Substitutions in a nanobody directed at a Luteibacter DUF4189 protein

The nanobody covers a patch of a DUF4189 domain-containing protein from Luteibacter where several β-strands lie beside the end of a helix. Small residues, including several glycines, leave much of the target's backbone accessible, and larger hydrophobic side chains lie alongside them.

Target sequence: MLASIGIAALITASCAWAQCATGVNTGGGNCVPPDASGMPGYQPAQGNVPPTPAPVWRDTWGAIVIDSATGGAGTVTDRDTKSDAIRDATRDCESHGATGCKVEMTYYNQCAAVAWGVGGHGIARGPDKAKAEDDAMLSCNESASQCKVVYSGCSLARRVQ

Starting nanobody: EVQLVESGGGLVQTGDSLRLSCAASGSSSLFYAMAWFRQAPGKQRELVARVTNDGRTDYADFAKVRFTISRDTAKQTVYLQMSSLRPEDTAVYYCAVDLFFSRYWGQGTQVTVSS

Structure prediction before any mutation:
């Protein structure tokens, strides 16, 4: 909280891995839970307290598929693999009648957003919907006008233990 | 907010024709697809016909010969011309429009075909 932590003041010193909806550090801006093994807040079992099993996390994948010629689109979340996410998002895009569906993005253990405007669109990932939406809008506004968020969604790590 | 206004349903006799209409509003962006679905009591909602913004049409097998979908892009309105109606066509007919990653549904209009 102090100004003296200035390098990470807006993304505080603990916050390269700051609060994130997923809690899993994937290198894409996600964080693991503070109590996960290997984190600064982890406490191994103490004395006469039975050990708590370490949490086990499973990756979940999402994909965004767009037919840029027609504006048709498809998306999925919470898939076990990247290829399942691609397949299912492509099917979703095609189920709406689009024939030029192309994968725009895959992501895991994080959120993603699309913004659309006159002359283009923007797409981004982020640790939560709000950050992904903001960055998608910034991306869209670089080359398009009248940008609006048209999608945001999350594929978050799932605790399985 | 996207809004859909359906009209044209009703009670008709076997062999009759009906034209369903659905006007969509509330978006400055062009809908990339507009479609009709139907749901008979106790059945799952099923596609009847779809038209995309590039003019392609897709029909369910039962609809290919007897039904025609069309759209007026300037009015953002989709039509379903139904001919040679049969009692098995009795259902609630729903308009649907697709905008980006979202599908929006109308409230439905009842079509009843008596023998």
């Amino acid at each position: 909280m102090l100004a003296s932590i200035g390098i990470a003041a807006l993304i505080t010193a603990s916050c390269a891995w700051a609060q994130c909806a997923t809690g899993v550090n994937t290198g894409g801006g996600n964080c693991v839970p503070p109590d996960a093994s290997g984190m600064p807040g982890y406490q191994p079992a103490q004395g006469n307290v039975p050990p708590t099993p370490a949490p086990v996390w499973r990756d979940t994948w999402g994909a965004i598929v767009i037919d840029s010629a027609t504006g048709g689109a498809g998306t999925v979340t919470d898939r076990d693999t990247k290829s399942d996410a691609i397949r299912d998002a492509t099917r979703d895009c095609e189920s709406h009648g689009a024939t030029g569906c192309k994968v725009e993005m895959t992501y895991y253990n994080q959120c993603a957003a699309v913004a659309w405007g006159v002359g283009g669109h923007g797409i981004a990932r982020g640790p939560d919907k709000a950050k992904a939406e903001d960055d998608a809008m910034l991306s869209c506004n670089e080359s398009a006008s009248q940008c609006k968020v048209v999608y945001s969604g999350c594929s978050l790590a799932r605790r399985v233990q | 907010e996207v809004q859909l206004v359906e009209s044209g349903g009703g009670l008709v006799q076997t062999g009759d024709s009906l034209r369903l209409s659905c006007a969509a509003s509330g978006s400055s962006s062009l809908f990339y697809a507009m479609a009709w679905f139907r749901q008979a009591p106790g059945k799952q909602r099923e596609l009847v016909a779809r038209v995309t913004n590039d003019g392609r049409t897709d029909y369910a097998d039962f609809a290919k010969v007897r039904f025609t979908i069309s759209r007026d892009t300037a009015k953002q309105t989709v039509y379903l011309q139904m001919s040679s109606l049969r009692p098995e066509d009795t259902a609630v007919y729903y308009c649907a429009v697709d905008l980006f990653f979202s599908r929006y549904w109308g409230q439905g209009t009842q079509v009843t075909v008596s023998s």

Residues are numbered sequentially along each chain, not by an antibody scheme. All structures, and all judgments of whether binding strengthens, weakens or holds, come from computation rather than measurement.

In the starting model, nanobody Y32 in CDR1 lies against target G71, G72 and H96. CDR2 hydrogen-bonds to the target's backbone. In CDR3, F100 and F101 rest on the strands, while D98 and R103 hydrogen-bond to target H96. Every substitution below is made in the nanobody, and each mutant is built from and compared with the best design so far.

Mutant 1. With T to L at position 52, D to L at 58 and F to M at 100, predicted affinity decreases. T52 had rested on target G97, which D58 only grazed, and F100 on target W116 and V150. The mutant has no reliably modelled pose. Flexible methionine may replace a flat ring poorly, but the three effects cannot be separated.

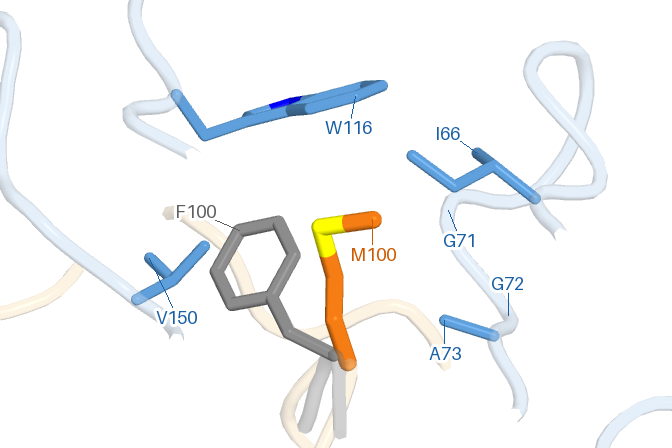
F to M at position 100 near target W116 and V150, with the old side chain gray, the new one orange and target residues blue. Throughout, dashed lines are the polar contacts of just the one model drawn; a bond that most other predictions lack is treated as absent in the text.

Mutant 2. Changing R to Q at position 50 and F to N at 101 is predicted to be beneficial, and both are carried forward. Q50 loses arginine's hydrogen bond to the backbone of target S95. N101 gives up hydrophobic contacts, including target I64, I66 and Y151, but hydrogen-bonds to T75. Nearby, nanobody F100 gains contact with target I66 and a backbone-to-backbone bond with A73. These gains may offset the losses.

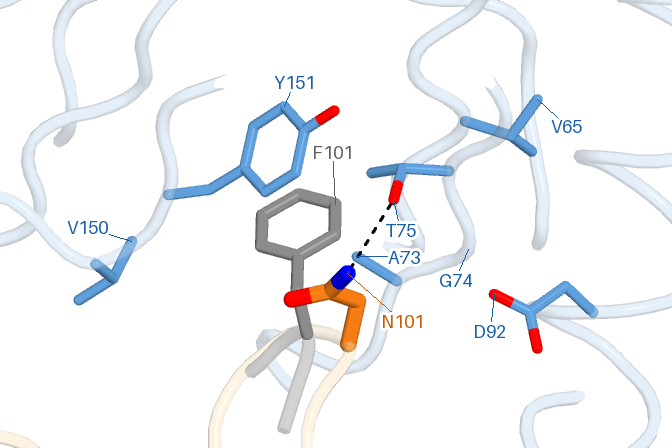
F to N at position 101, with target A73, G74, T75 and Y151.

Mutant 3. Predicted affinity rises with S to F at position 29, Y to F at 32 and N to F at 101, and this becomes the best design so far. F29 reaches target W116, where serine had no steady contact. F32 keeps tyrosine's contacts and adds target G97 and A98, while F101 recovers I64, I66 and Y151. The pose shifts, and F100 loses its recent gains. Broader nonpolar packing plausibly explains the net benefit.

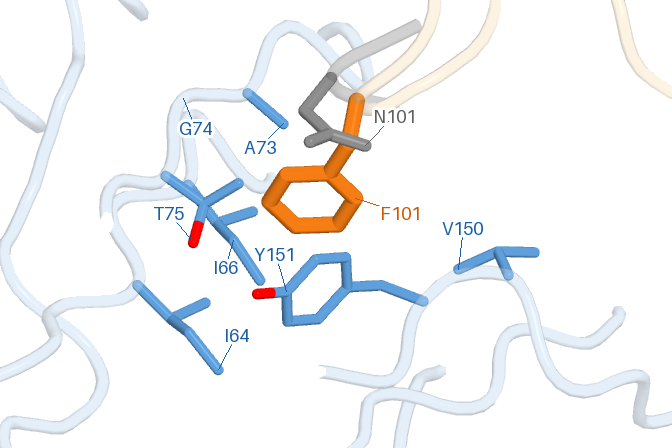
N to F at position 101, with target I64, I66, T75 and Y151.

Mutant 4. The combination of F to L at position 29 and D to Y at 54 is predicted to be strongly deleterious. No dependable pose emerges. Leucine offers target W116 less surface than the ring did, and tyrosine adds bulk where D54 only brushed target T70. Either could be responsible.

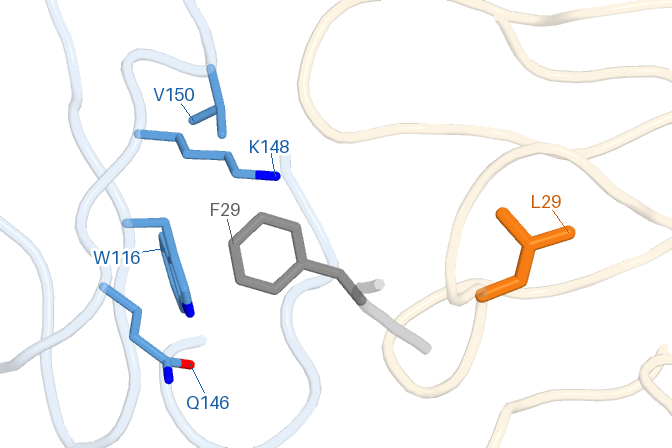
F to L at position 29, overlaid on the earlier design's pose, with target W116, K148 and V150.

Mutant 5. With F to L at position 32 and A to S at 33, predicted affinity falls sharply. L32 still touches target T70, G72 and H96 but loses G71, G97 and A98, and nanobody F101 loses target I66. Serine, like alanine, merely skims target H96. The likelier cause is therefore the loss of a ring that can lie flat across glycine-rich backbone.

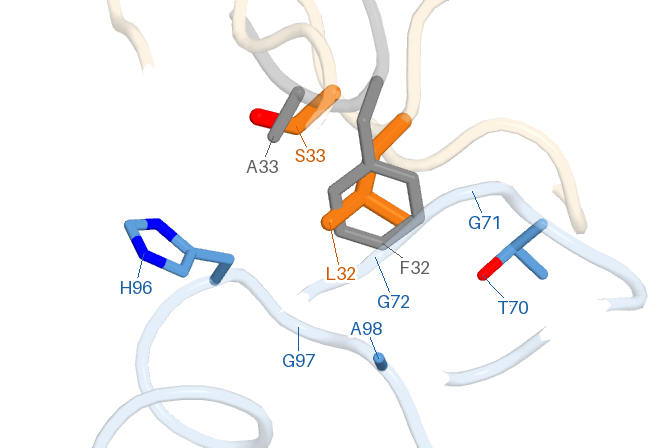
F to L at position 32 and A to S at 33, with target T70 to G72 and H96 to A98.

Mutant 6. Substituting F to I at position 32, D to G at 98, F to H at 100 and F to N at 101 gives a mutant far inferior by the score. Its placement is uncertain. Three packed phenylalanines disappear together with the D98 hydrogen bond to target H96. Since N101 was tolerated in mutant 2, it need not be the cause.

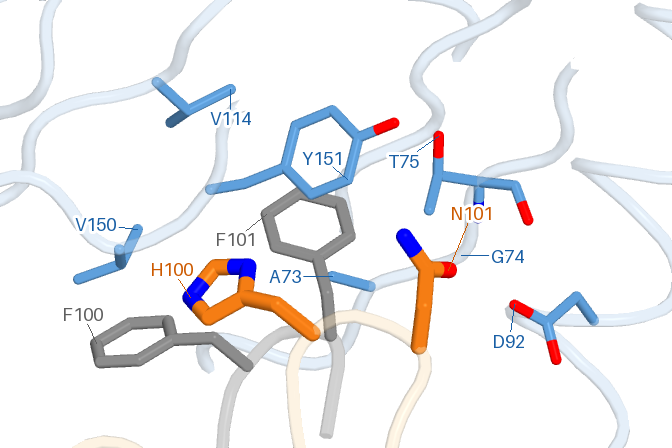
F to N at position 101 and F to H at 100, overlaid on the earlier design's pose, with target A73, T75, V150 and Y151.

Mutant 7. Predicted affinity decreases greatly with F to H at position 32, N to D at 53 and R to S at 56. The model finds no convincing pose. N53 and R56 had hydrogen-bonded to the backbone of target T70 and G97. Aspartate cannot normally donate such a bond, serine may be too short, and histidine makes the ring at 32 smaller and more polar.

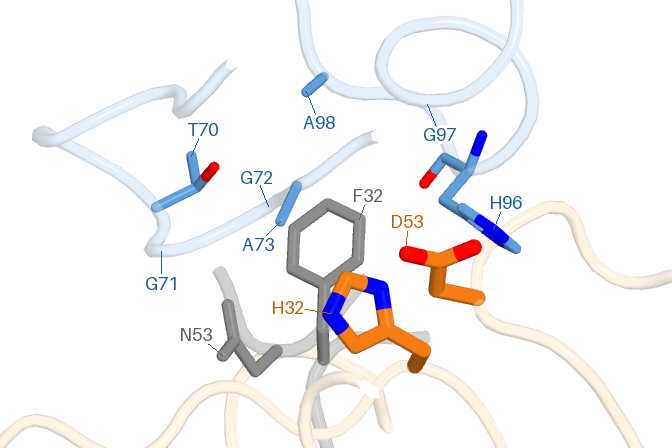
F to H at position 32 and N to D at 53, with target T70, G71, G72 and H96.

Mutant 8. Pairing F to T at position 32 with F to Y at 101 lowers predicted affinity substantially. The docking is unresolved. Threonine probably cannot span the glycines that F32 covered, and tyrosine brings a hydroxyl to the nonpolar site around target I64 and I66.

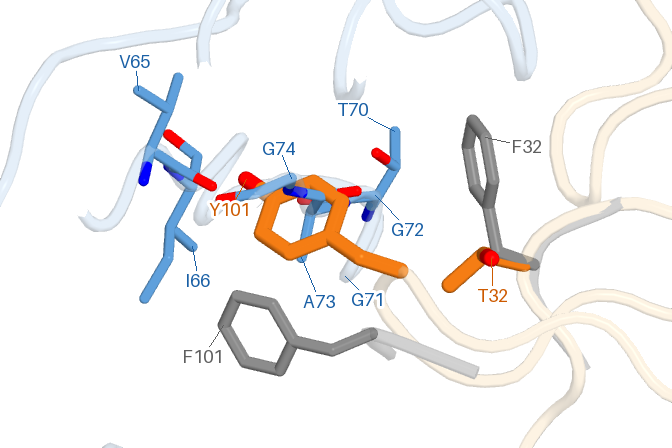
F to Y at position 101 and F to T at 32, overlaid on the earlier design's pose, with target I66 and T70 to G74.

Mutant 9. Together, L to K at position 30, Q to R at 50, D to R at 98 and F to L at 100 are predicted to be highly deleterious. No trustworthy pose results. L30 had no steady contact and Q50 only faint ones, whereas D98 bonded to target H96 and F100 lay on W116 and V150. The lost ring or the accumulated positive charge could be to blame.

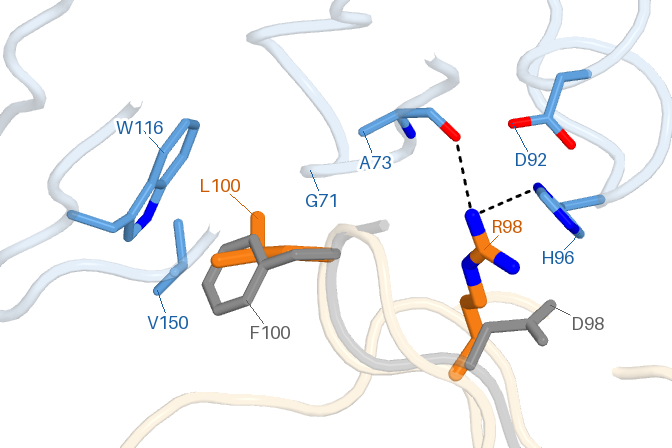
F to L at position 100 and D to R at 98, with target D92, H96, W116 and V150.

Mutant 10. With F to Q at position 101 and R to Y at 103, predicted affinity falls steeply. The nanobody cannot be placed with confidence. Glutamine removes the ring from the target's strands, and tyrosine replaces a hydrogen-bond partner of target H96. Their separate costs are unknown.

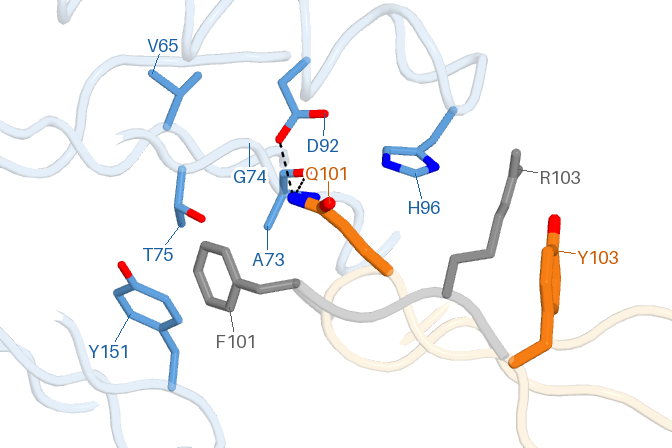
F to Q at position 101 and R to Y at 103, with target T75, H96 and Y151.

Mutant 11. The mutant with F to L at position 32 and D to N at 98 is markedly inferior by the score. It lacks a reliable pose. Asparagine could in principle preserve aspartate's hydrogen bond to target H96, so suspicion falls on L32, which is shared with mutant 5.

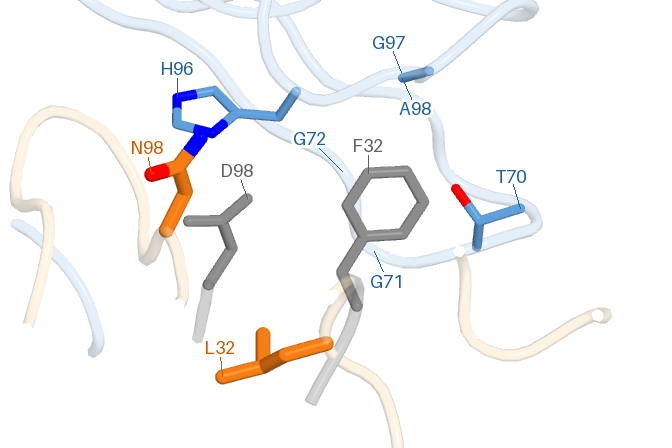
F to L at position 32 and D to N at 98, overlaid on the earlier design's pose, with target G71, G72 and H96.

Mutant 12. Changing D to N at position 54 and F to P at 100 brings a large decrease in predicted affinity. No credible pose remains. D54 hardly met target T70, so proline is the likelier cause: it removes the ring from target W116 and V150 and constrains the CDR3 backbone.

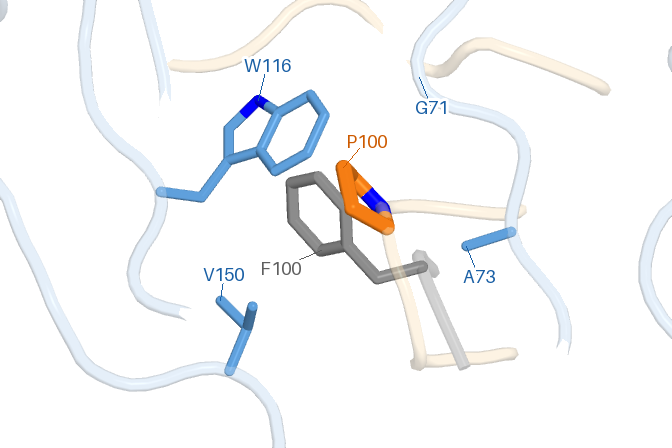
F to P at position 100, with target G71, A73, W116 and V150.

Mutant 13. With L to R at position 30 and Q to R at 50, predicted affinity increases, and this mutant replaces mutant 3 as the best design so far. R30, like leucine, has no steady contact. R50 lies against target H96 and G97 and hydrogen-bonds to the H96 backbone, where glutamine made only glancing contact. Arginine's length and positive charge may suit the carbonyl groups exposed at a helix end.

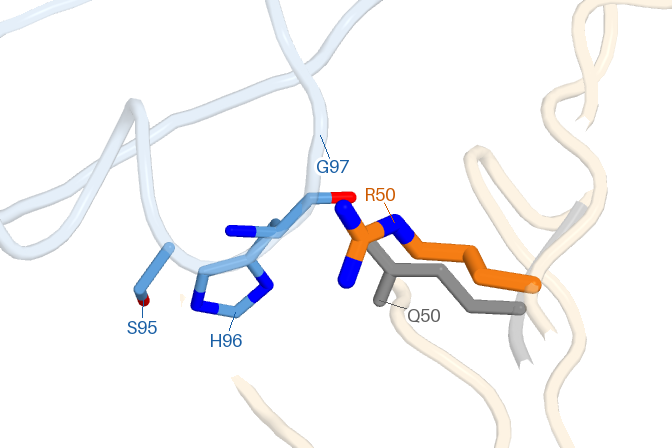
Q to R at position 50, with target S95, H96 and G97.

Mutant 14. Substituting F to I at position 31 and D to T at 58 is predicted to be deleterious. Neither position holds a steady contact before or after, so the contacts do not explain the decline.

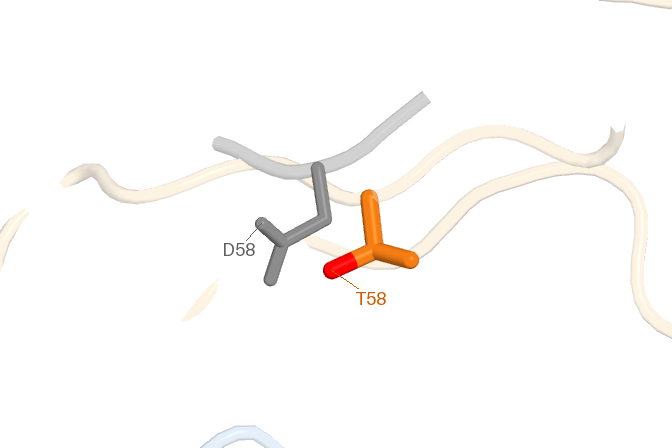
D to T at position 58, with no target residue near enough to be drawn.

Mutant 15. Predicted affinity rises with D to R at position 98 and R to E at 103, and both are retained. R98 stays against target H96 and, reaching farther than aspartate, forms a salt bridge with D92 and a hydrogen bond to the A73 backbone. E103 preserves the hydrogen bond to target H96 and also rests against it. R98 was present in mutant 9, so its value may depend on context, such as keeping F100 or reversing the charge at 103.

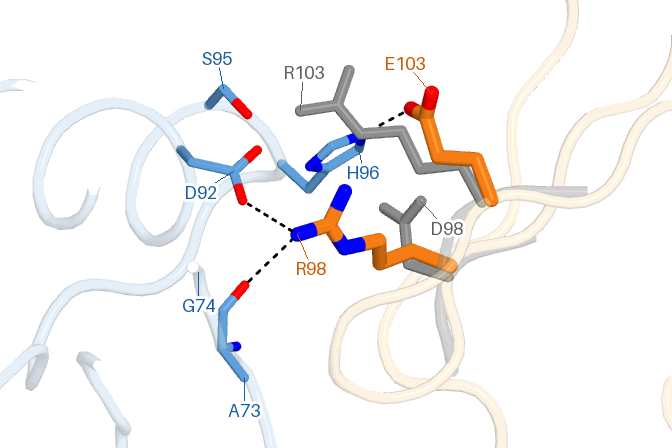
D to R at position 98 and R to E at 103, with target A73, D92 and H96.

Mutant 16. With S to T at position 28, D to N at 54 and L to V at 99, predicted affinity falls drastically. The pose is indeterminate. S28 had hydrogen-bonded to target K148, whereas the other two residues made little or no contact. Threonine keeps the hydroxyl, but its extra methyl group may disturb that bond or the shape of CDR1.

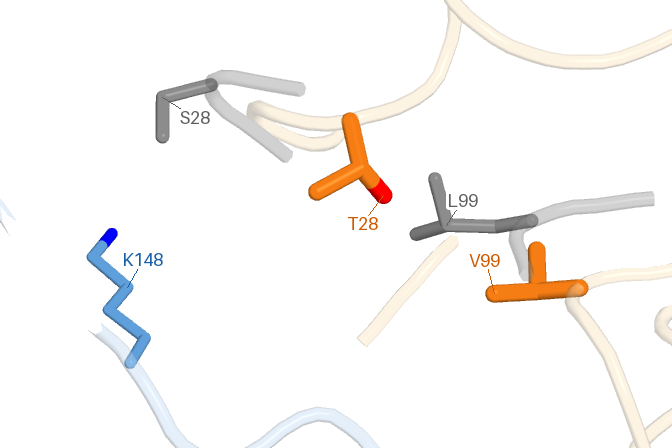
S to T at position 28 and L to V at 99, overlaid on the earlier design's pose, with target K148.

Mutant 17. Combining F to I at position 31, D to N at 54, D to T at 58 and L to V at 99 is superior by the score, and all four are kept. N54 only grazes target T70, as aspartate did, and the others still make no steady contact. The effect may be indirect: nanobody S28 settles against target K148 and R30 bonds to the A69 backbone, although R50 loses its bond to the H96 backbone. Each substitution appeared in mutant 14 or 16, which shows the importance of context and casts further suspicion on T28.

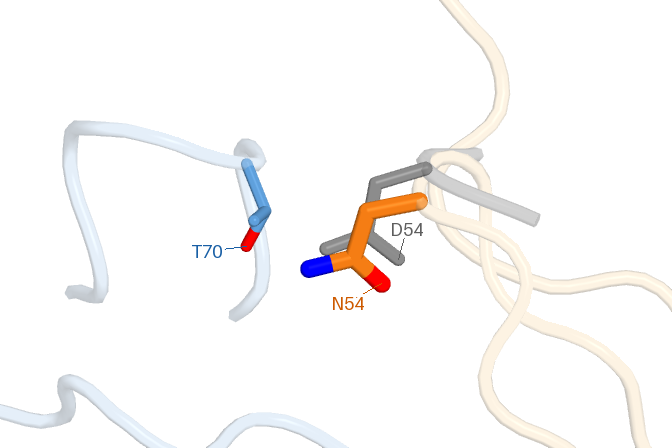
D to N at position 54, with target T70.

Mutant 17 is the best design overall, with a confidently modelled interface and a predicted affinity far above that of the starting nanobody.

Final nanobody: EVQLVESGGGLVQTGDSLRLSCAASGSSFRIFAMAWFRQAPGKQRELVARVTNNGRTTYADFAKVRFTISRDTAKQTVYLQMSSLRPEDTAVYYCAVRVFFSEYWGQGTQVTVSS

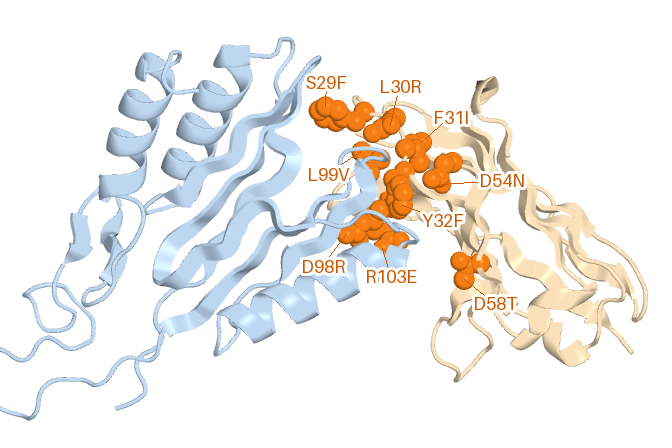
The final complex, with the target pale blue, the nanobody pale orange and side chains that differ from the start as orange spheres.

For this target, the predictions favor aromatic packing bordered by polar contacts. Nanobody F32 covers the target's glycine-rich surface around G71, G72 and G97. F29 and F100 meet target W116 and V150, while F101 lies on I64, I66 and Y151, although asparagine served there in one context. Among polar residues, the predictions favor arginine at 98, paired with glutamate at 103, to reach target D92 and H96. They also favor a small hydroxyl at 28 for target K148, and hydrogen-bond donors at 30, 50 and 53 for the backbone of target A69, T70 and S95.

They disfavor replacing phenylalanine at 29, 32 or 100 with smaller or more polar residues, with the most repeated evidence at 32, and they warrant caution with threonine at 28. Because every mutant carries several substitutions, these preferences are inferences, and even positions outside the interface are best judged in combination.